Scientist: Which two sequences do we begin with?

Colleague: The target is a bacterial phosphoesterase, possibly just one domain of it, and the binder is a 91-residue minibinder.

Target: MKVVVFSDTHLNHVNRDLERLCDRYCREADLVIHLGDWVRAPVLDFFEQYPLEGVCGNMDDAVLRSRLPDRKVLHLNGHRVGIVHGWGPGGDLRARLRGEFSGVEAILYGHTHLPFKGTEDGVFWMNPGSVFSGRGRVRSSLAILHLGPTIDGEIVEL

Starting binder: NPRRALYALFRTLHRRLRAARAGGRGDGRAEALAAAEAQLRRMTPEERREALRSLRKYVRIYGSDGPLSSSDEVDRSIAAIAEELLRRFDQ

The predicted pose of the binder on its target:
Amino acid sequence: MKVVVFSDTHLNHVNRDLERLCDRYCREADLVIHLGDWVRAPVLDFFEQYPLEGVCGNMDDAVLRSRLPDRKVLHLNGHRVGIVHGWGPGGDLRARLRGEFSGVEAILYGHTHLPFKGTEDGVFWMNPGSVFSGRGRVRSSLAILHLGPTIDGEIVEL
Amino acid sequence: NPRRALYALFRTLHRRLRAARAGGRGDGRAEALAAAEAQLRRMTPEERREALRSLRKYVRIYGSDGPLSSSDEVDRSIAAIAEELLRRFDQ
Repeated sequence: MKVVVFSDTHLNHVNRDLERLCDRYCREADLVIHLGDWVRAPVLDFFEQYPLEGVCGNMDDAVLRSRLPDRKVLHLNGHRVGIVHGWGPGGDLRARLRGEFSGVEAILYGHTHLPFKGTEDGVFWMNPGSVFSGRGRVRSSLAILHLGPTIDGEIVEL
Repeated sequence: NPRRALYALFRTLHRRLRAARAGGRGDGRAEALAAAEAQLRRMTPEERREALRSLRKYVRIYGSDGPLSSSDEVDRSIAAIAEELLRRFDQ
């Protein structure tokens, strides 16, 4: 099972760059996941042409908050995967997010605009970065998640 | 343009099914199916081919035997509508 993971698009409307990325990555994926900060309804409406799961981020408006959960556990090809945007009080972000989920094999999060991939205490962690708004020296990115007998993924620099 | 046609199809499905749930007059599947069928009949052969390809993917992912469990009634309704559209158009 191949999943494409977006986060922090920060768009008020669909643009040509988003269309091109989805033609390249979303059309061939089994599922699209968007981890929040869309930030307006037309962007969500655009992604709904694909099989889609998503969560609301801290910058999303009231319309998006009425249509999207704050967090979710997905059952993807026999794996339990937590998805969340990950805003909140300071401190160790992943330790806090780990406490928000029970019995998950993976946690996908956004918010920081910093791509990350790693395994901690048997949990696979991934942040796709921001598709259009990389921070500091970090390029824009998305992620590809592969759900076979094991969970694996890659960060795709844009 | 196949992308515009695909977007319009799924936009129709999502809008109608959400409106029916809010209005409390059944699940809205029959009306959404009829609107989606009419859109498919107006498509070019290339547009329809891409739409059917996407409907097959949706059934594979959100259908009852799919790898993704979903409690969302809208997704279940779209999967059921997609199965019926594929039965009518996919020969």

Scientist: What does the site look like, and how does the starting binder meet it?

Colleague: Everything here, structures and outcomes alike, is computed; nothing is measured. The target's site mixes charged and nonpolar patches: acidic D23, E28, D30, D45, E48 and E53, basic R27 and R67, and nonpolar M1, L31, P51, L74 and L76. The binder's helix 1 faces the target's D45 to Q49 stretch, with R11 salt-bridged to D45 and R18 to E48. Its helix 3 runs past the target's R27, D30 and P51, using E50, R53, K57, Y58, R60, I61 and Y62. The loop that follows, around P67 and L68, lies against the target's strands and N77. This design is the first parent.

Scientist: Trial 1 is R53H, on helix 3. Does it sacrifice binding strength?

Colleague: Yes, predicted strength is sacrificed, and the parent stays. R53 packs on the target's R27, hydrogen-bonds to that residue's backbone and salt-bridges E28. H53 only grazes R27. Histidine is shorter and mostly neutral, so it probably can't replace the arginine's charge pairing with E28.

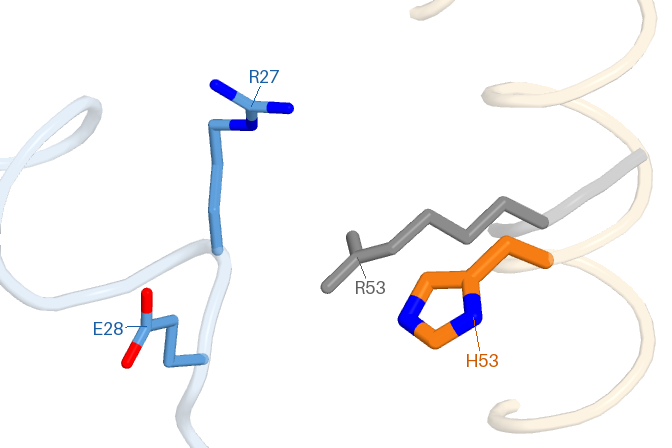
R53H in close-up, with the old side chain in gray, the new one in orange and the target's R27 and E28 in blue. Only one of the repeated predictions is pictured each time, with dashes for its possible hydrogen bonds; a bond that most other predictions lack is treated as absent in the text.

Scientist: Trial 2 puts three edits on helix 3: E50D, K57E and Y58D. Assess whether they damage binding to the target.

Colleague: They do; binding is predicted to suffer badly, so the parent stays. In the parent, E50 salt-bridges the target's R27, K57 hydrogen-bonds to the backbone of R27 and A29 while packing on D30 and P51, and Y58 packs on P51. The model finds no reliable placement for the variant, so its new contacts can't be read. A likely factor is the added negative charge near the target's D30, but the trial doesn't separate the three edits.

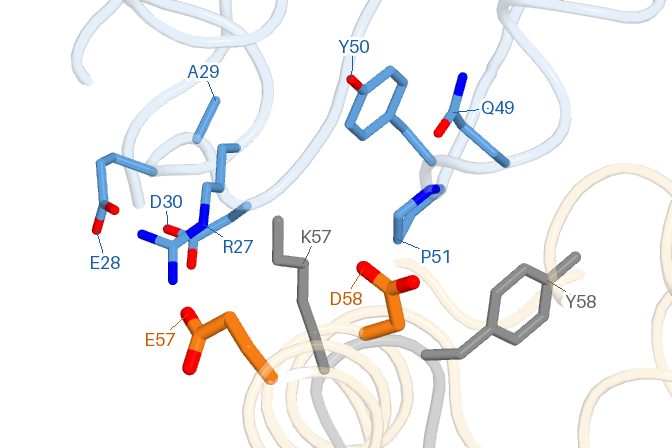
K57E and Y58D, laid onto the earlier design's pose, near the target's R27, E28, A29, D30, Q49, Y50 and P51.

Scientist: Trial 3 is L6F, on helix 1. Does the variant gain or lose affinity for the target?

Colleague: It loses affinity, by a large predicted margin, and the parent stays. L6 makes only a marginal contact with the target's Q49, and F6 has no dependable modelled position. The contacts don't explain so large a drop. Phenylalanine is bulkier than leucine, so poor fit is a possibility, no more.

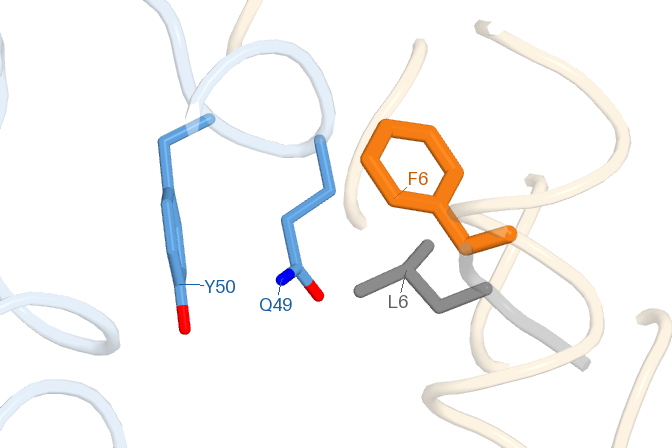
L6F in close-up, with the target's Q49 and Y50.

Scientist: Trial 4 combines R3I on helix 1 with E50D and K57L on helix 3. Should I prioritize it when choosing which binders to make?

Colleague: No, deprioritize it; predicted binding falls steeply, and the parent stays. R3 salt-bridges the target's E19 and D23, while E50 and K57 hold the contacts around R27 already described. Again the variant has no trustworthy modelled pose. R3I and K57L both remove positive charge near acidic target residues, which plausibly hurts, though no single edit can be blamed.

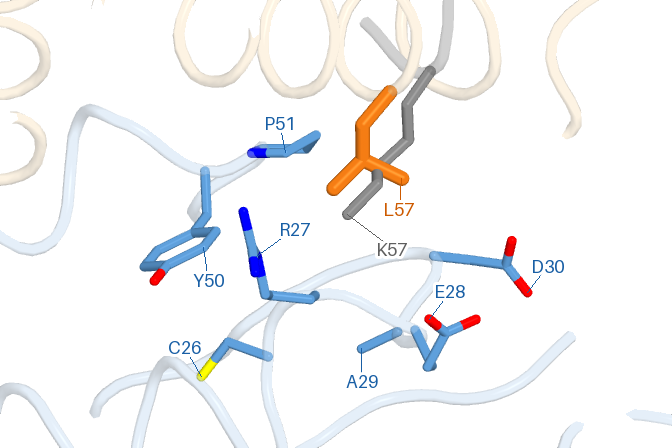
K57L in close-up, with the target's C26, R27, E28, A29, D30, Y50 and P51.

Scientist: Trial 5 is K57A alone. Does it compromise binding?

Colleague: Yes, binding is severely compromised in the prediction, and the parent stays. K57's hydrogen bonds to the backbone of the target's R27 and A29 vanish, along with its packing on D30, leaving A57 a faint touch on P51. Elsewhere, R11 loses its contacts with the target's D45. Alanine has neither the length nor the charge of lysine, the probable reason. With only one edit made, the loss traces to position 57.

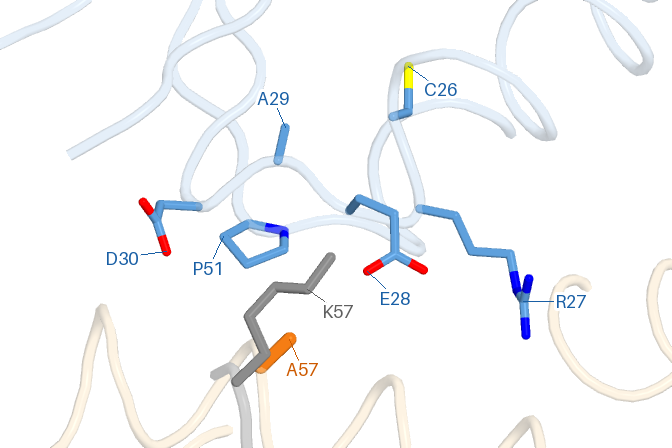
K57A in close-up, with the target's C26, R27, E28, A29, D30 and P51.

Scientist: Trial 6 is L68V, in the loop after helix 3. Is binding lost?

Colleague: No, it's gained, according to the prediction, and the L68V design becomes the parent. L68 packs on the target's L31, E53, L74 and L76; V68 keeps only L76, and R11 stops packing on D45. Fewer contacts don't explain a better result. All the chemistry safely offers is that valine, though smaller, is still nonpolar and so still suits L76.

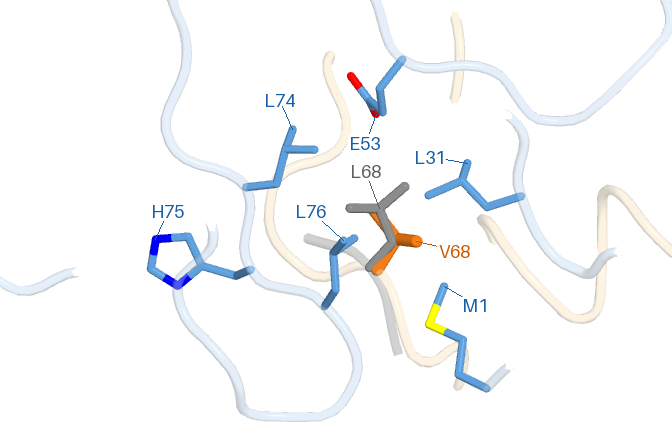
L68V in close-up, with the target's M1, L31, E53, L74, H75 and L76.

Scientist: Trial 7 builds on that with L6V on helix 1, S70N in the loop and D75S on helix 4. Does it sacrifice binding strength?

Colleague: No, predicted strength improves, and this variant becomes the parent. V6 makes no lasting contact with the target. S70 already packs on the target's L74 and H75 and hydrogen-bonds to the backbone of H75; N70 keeps all that and adds the backbone of V73. D75 sits near the target's E53, like charge facing like, and S75 ends that. R3 also moves, giving up D23 for a hydrogen bond to Q49 and packing on Y50. The extra hydrogen bond and the relieved repulsion may both help, but the credit can't be divided.

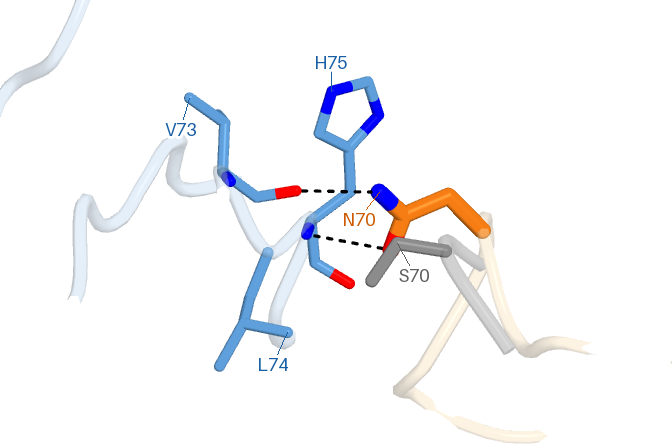
S70N in close-up, with the target's V73, L74 and H75.

Scientist: Trial 8 takes the new parent and makes F10K on helix 1, E31R on helix 2 and N70S in the loop. Assess whether it damages binding.

Colleague: It does; binding is predicted to suffer, and the parent stays. K10 still packs on the target's Q49, as F10 does, and adds a hydrogen bond to its backbone. Position 31 has no steady contact before or after. S70, however, loses everything N70 holds on V73, L74 and H75. Serine's shorter side chain may be part of the reason, but the three edits come together.

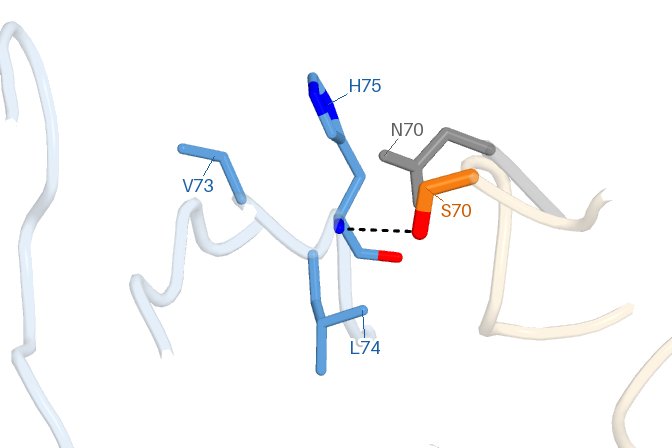
N70S in close-up, with the target's V73, L74 and H75.

Scientist: Trial 9 is Y7F and F10I on helix 1, plus I61M on helix 3. Does the variant gain or lose affinity?

Colleague: It loses affinity in the prediction, and the parent stays. F7 keeps Y7's packing on the target's D45 and F46 and adds Q49. I10 still packs on Q49, and M61 keeps I61's hold on D30 and P51 while reaching M1. Away from the edits, Y62 loses its packing on L31. The contacts are mostly kept or extended, so they don't account for the drop, and no one edit can be singled out.

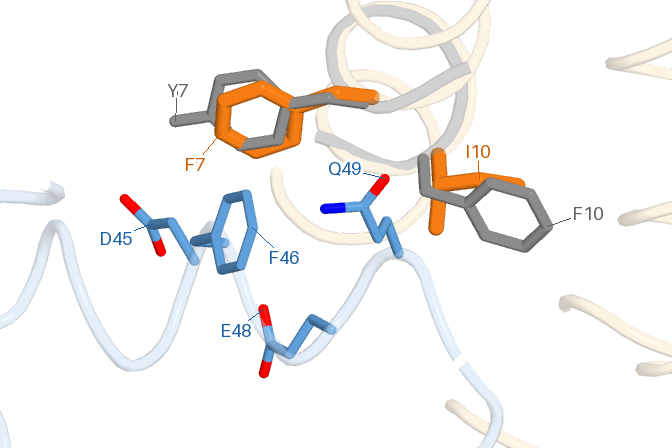
Y7F and F10I in close-up, with the target's D45, F46, E48 and Q49.

Scientist: Trial 10 joins Y7F and H14E on helix 1 with E50R on helix 3. Should I prioritize it?

Colleague: No, deprioritize it; predicted binding falls a long way, and the parent stays. F7 packs on the target's D45 and F46 just as Y7 does. H14 packs on E48 and hydrogen-bonds to its backbone; E14 loses that bond and sets negative charge beside E48. R50 swaps E50's salt bridge with R27 for one with D23, but now sits close to R27 with the same charge. Those two repulsions are a likely cause, though their shares are unknown.

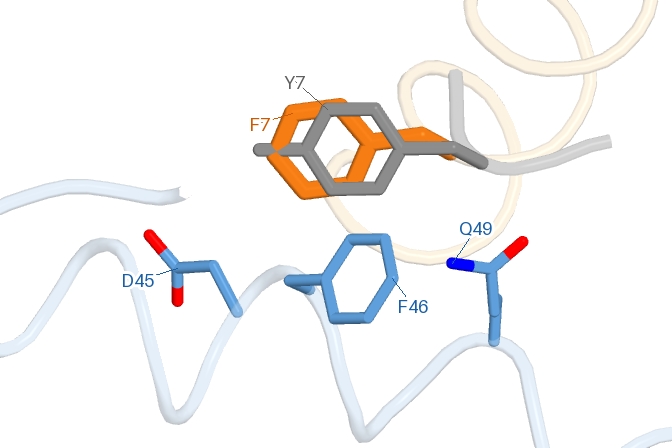
Y7F in close-up, with the target's D45, F46 and Q49.

Scientist: Trial 11 is P67A, in the loop. Does it compromise binding?

Colleague: No, binding is predicted to stay intact; with no gain, the parent stays. P67 packs on the target's M1 and N77 and shares a backbone-to-backbone hydrogen bond with N77. A67 loses only the packing on N77. That backbone link doesn't depend on the proline side chain, which may be why the swap costs nothing.

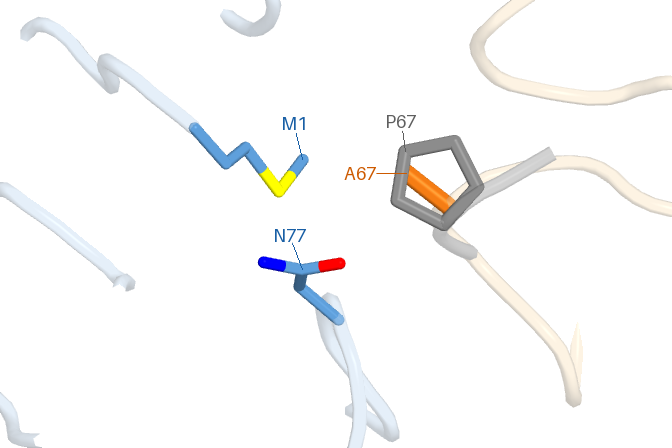
P67A in close-up, with the target's M1 and N77.

Scientist: Trial 12 changes three loop neighbors: P67S, V68L and S69L. Is binding lost?

Colleague: No, it's preserved in the prediction, and the parent stays. S67 keeps M1 and the backbone link to the target's N77. L68 packs on E53 and L74 as well as V68's partner, L76. L69 keeps S69's backbone hydrogen bond with H75. Elsewhere, R18 stops packing on R67 and Y62 on L31. The surviving backbone links may hold the loop in place, while leucine's wider contacts bring no net benefit in this combination.

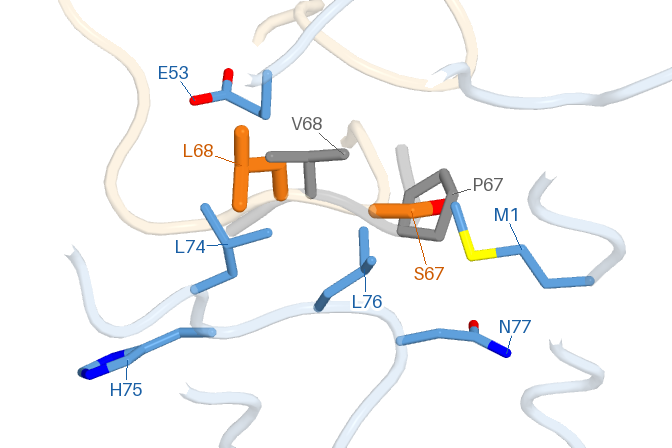
P67S and V68L in close-up, with the target's M1, E53, L74, H75, L76 and N77.

Scientist: Trial 13 is Y58F on helix 3 with S69Q and D72P in the loop. Does it sacrifice binding strength?

Colleague: No, predicted strength is preserved, and the parent stays. Y58 packs on the target's P51; F58 does too, and adds Q49 and Y50. Q69 keeps the backbone bond with H75, packs on H75, and its side chain hydrogen-bonds to the backbone of N77 and G78. P72 packs on E53, where D72 just brushes K72. Phenylalanine keeps the aromatic ring, which probably makes it an easy substitute, yet the added contacts yield no predicted gain.

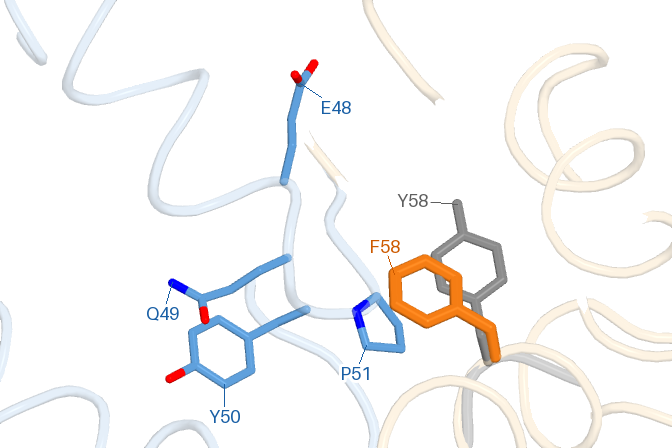
Y58F in close-up, with the target's E48, Q49, Y50 and P51.

Scientist: Trial 14 is N70Q, in the loop. Assess whether it damages binding.

Colleague: It doesn't; binding is predicted to be stable, and the parent stays. N70 hydrogen-bonds to the backbone of the target's V73 and H75 and packs on L74 and H75. Q70 keeps only H75, through packing and a hydrogen bond. Glutamine carries the same polar amide on a longer chain, which may be enough here.

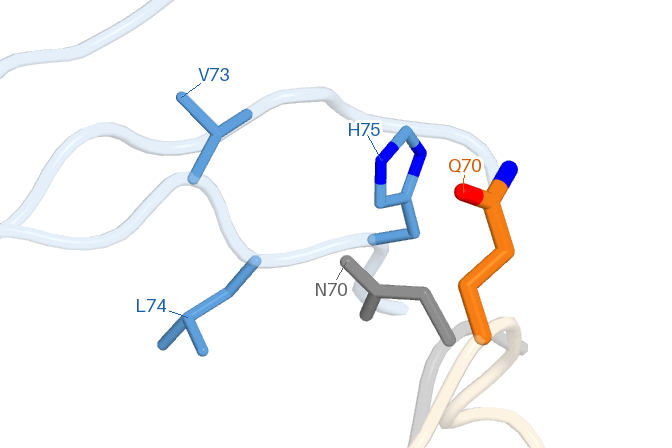
N70Q in close-up, with the target's V73, L74 and H75.

Scientist: Trial 15 is R4M, on helix 1. Does it gain or lose affinity?

Colleague: Neither; predicted affinity is unchanged, and the parent stays. Neither R4 nor M4 has a steady contact with the target, which fits the flat result. Nearby, R3 gains a hydrogen bond to Y50 while R11 loses its salt bridge with D45.

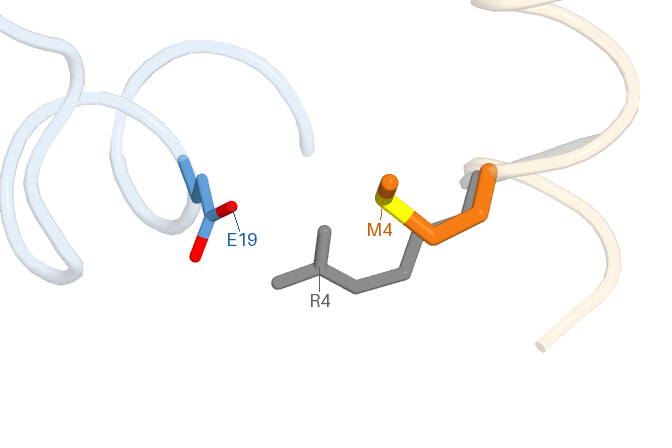
R4M in close-up, with the target's E19.

Scientist: Trial 16 is E50W, on helix 3. Should I prioritize it?

Colleague: No particular reason to; predicted binding is unchanged, and the parent stays. E50's salt bridge with the target's R27 gives way to W50 packing on the same residue. A large aromatic can lie against an arginine, which plausibly makes up for the lost charge pair.

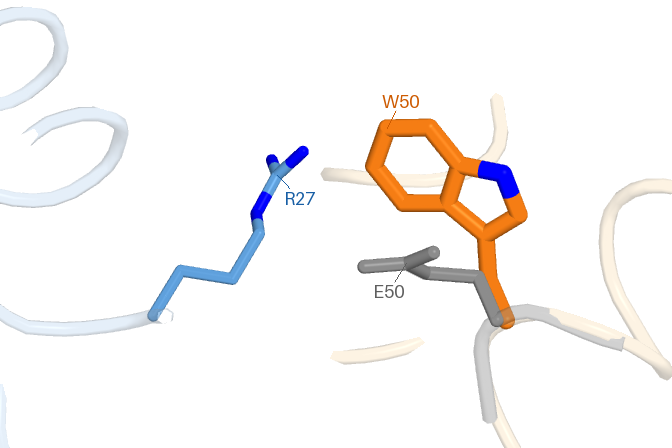
E50W in close-up, with the target's R27.

Scientist: Trial 17 is R18V, on helix 1. Does it compromise binding?

Colleague: No, binding is intact in the prediction, and the parent stays. R18 salt-bridges the target's E48 but also packs on R67, which carries the same charge. V18 touches nothing steadily. A lost attraction and a relieved repulsion may roughly cancel.

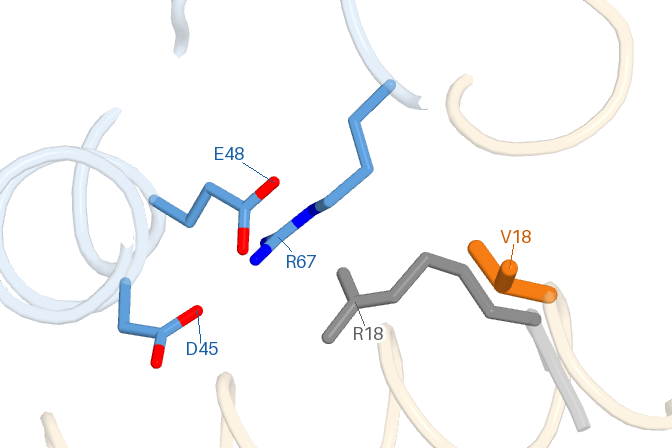
R18V in close-up, with the target's D45, E48 and R67.

Scientist: So which design comes out best?

Colleague: The parent from trial 7: the start plus L68V, L6V, S70N and D75S. It is predicted to bind far more strongly than the start.

Final binder: NPRRAVYALFRTLHRRLRAARAGGRGDGRAEALAAAEAQLRRMTPEERREALRSLRKYVRIYGSDGPVSNSDEVSRSIAAIAEELLRRFDQ

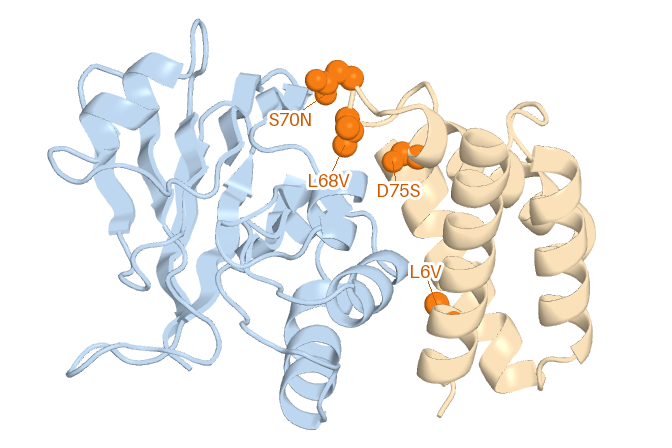
The whole final complex, target pale blue and binder pale orange, with the side chains that differ from the start as orange spheres.

Scientist: What does this target want from a binder?

Colleague: The predictions favor helix 3 as the anchor. Position 57 wants a lysine, long and positive, reaching the backbone around the target's R27 and A29; alanine alone costs a great deal, and the sets containing glutamate or leucine fail too. Position 53 favors arginine over histidine, near E28. Position 58 seems to want an aromatic ring against P51, since phenylalanine is tolerated, while aspartate appears only in a failing set. Position 50 is flexible: glutamate or tryptophan serves against R27, while arginine there belongs to a set that falls far.

In the loop, a small nonpolar residue at 68 suits L76, and valine beats leucine when tested alone. An amide at 70, asparagine or glutamine, suits the strand at H75; serine is less certain, because its return comes with other edits. Positions 67 and 69 tolerate several side chains, perhaps because their backbones do the bonding.

On helix 1, avoid phenylalanine at 6. Keeping histidine at 14 and the aromatics at 7 and 10 is the cautious choice, as changes there appear only in losing combinations. Positions 4 and 18 look free to vary. Above all, avoid placing acids near D30, E48 or E53, or trading away lysine 57 for anything shorter or uncharged.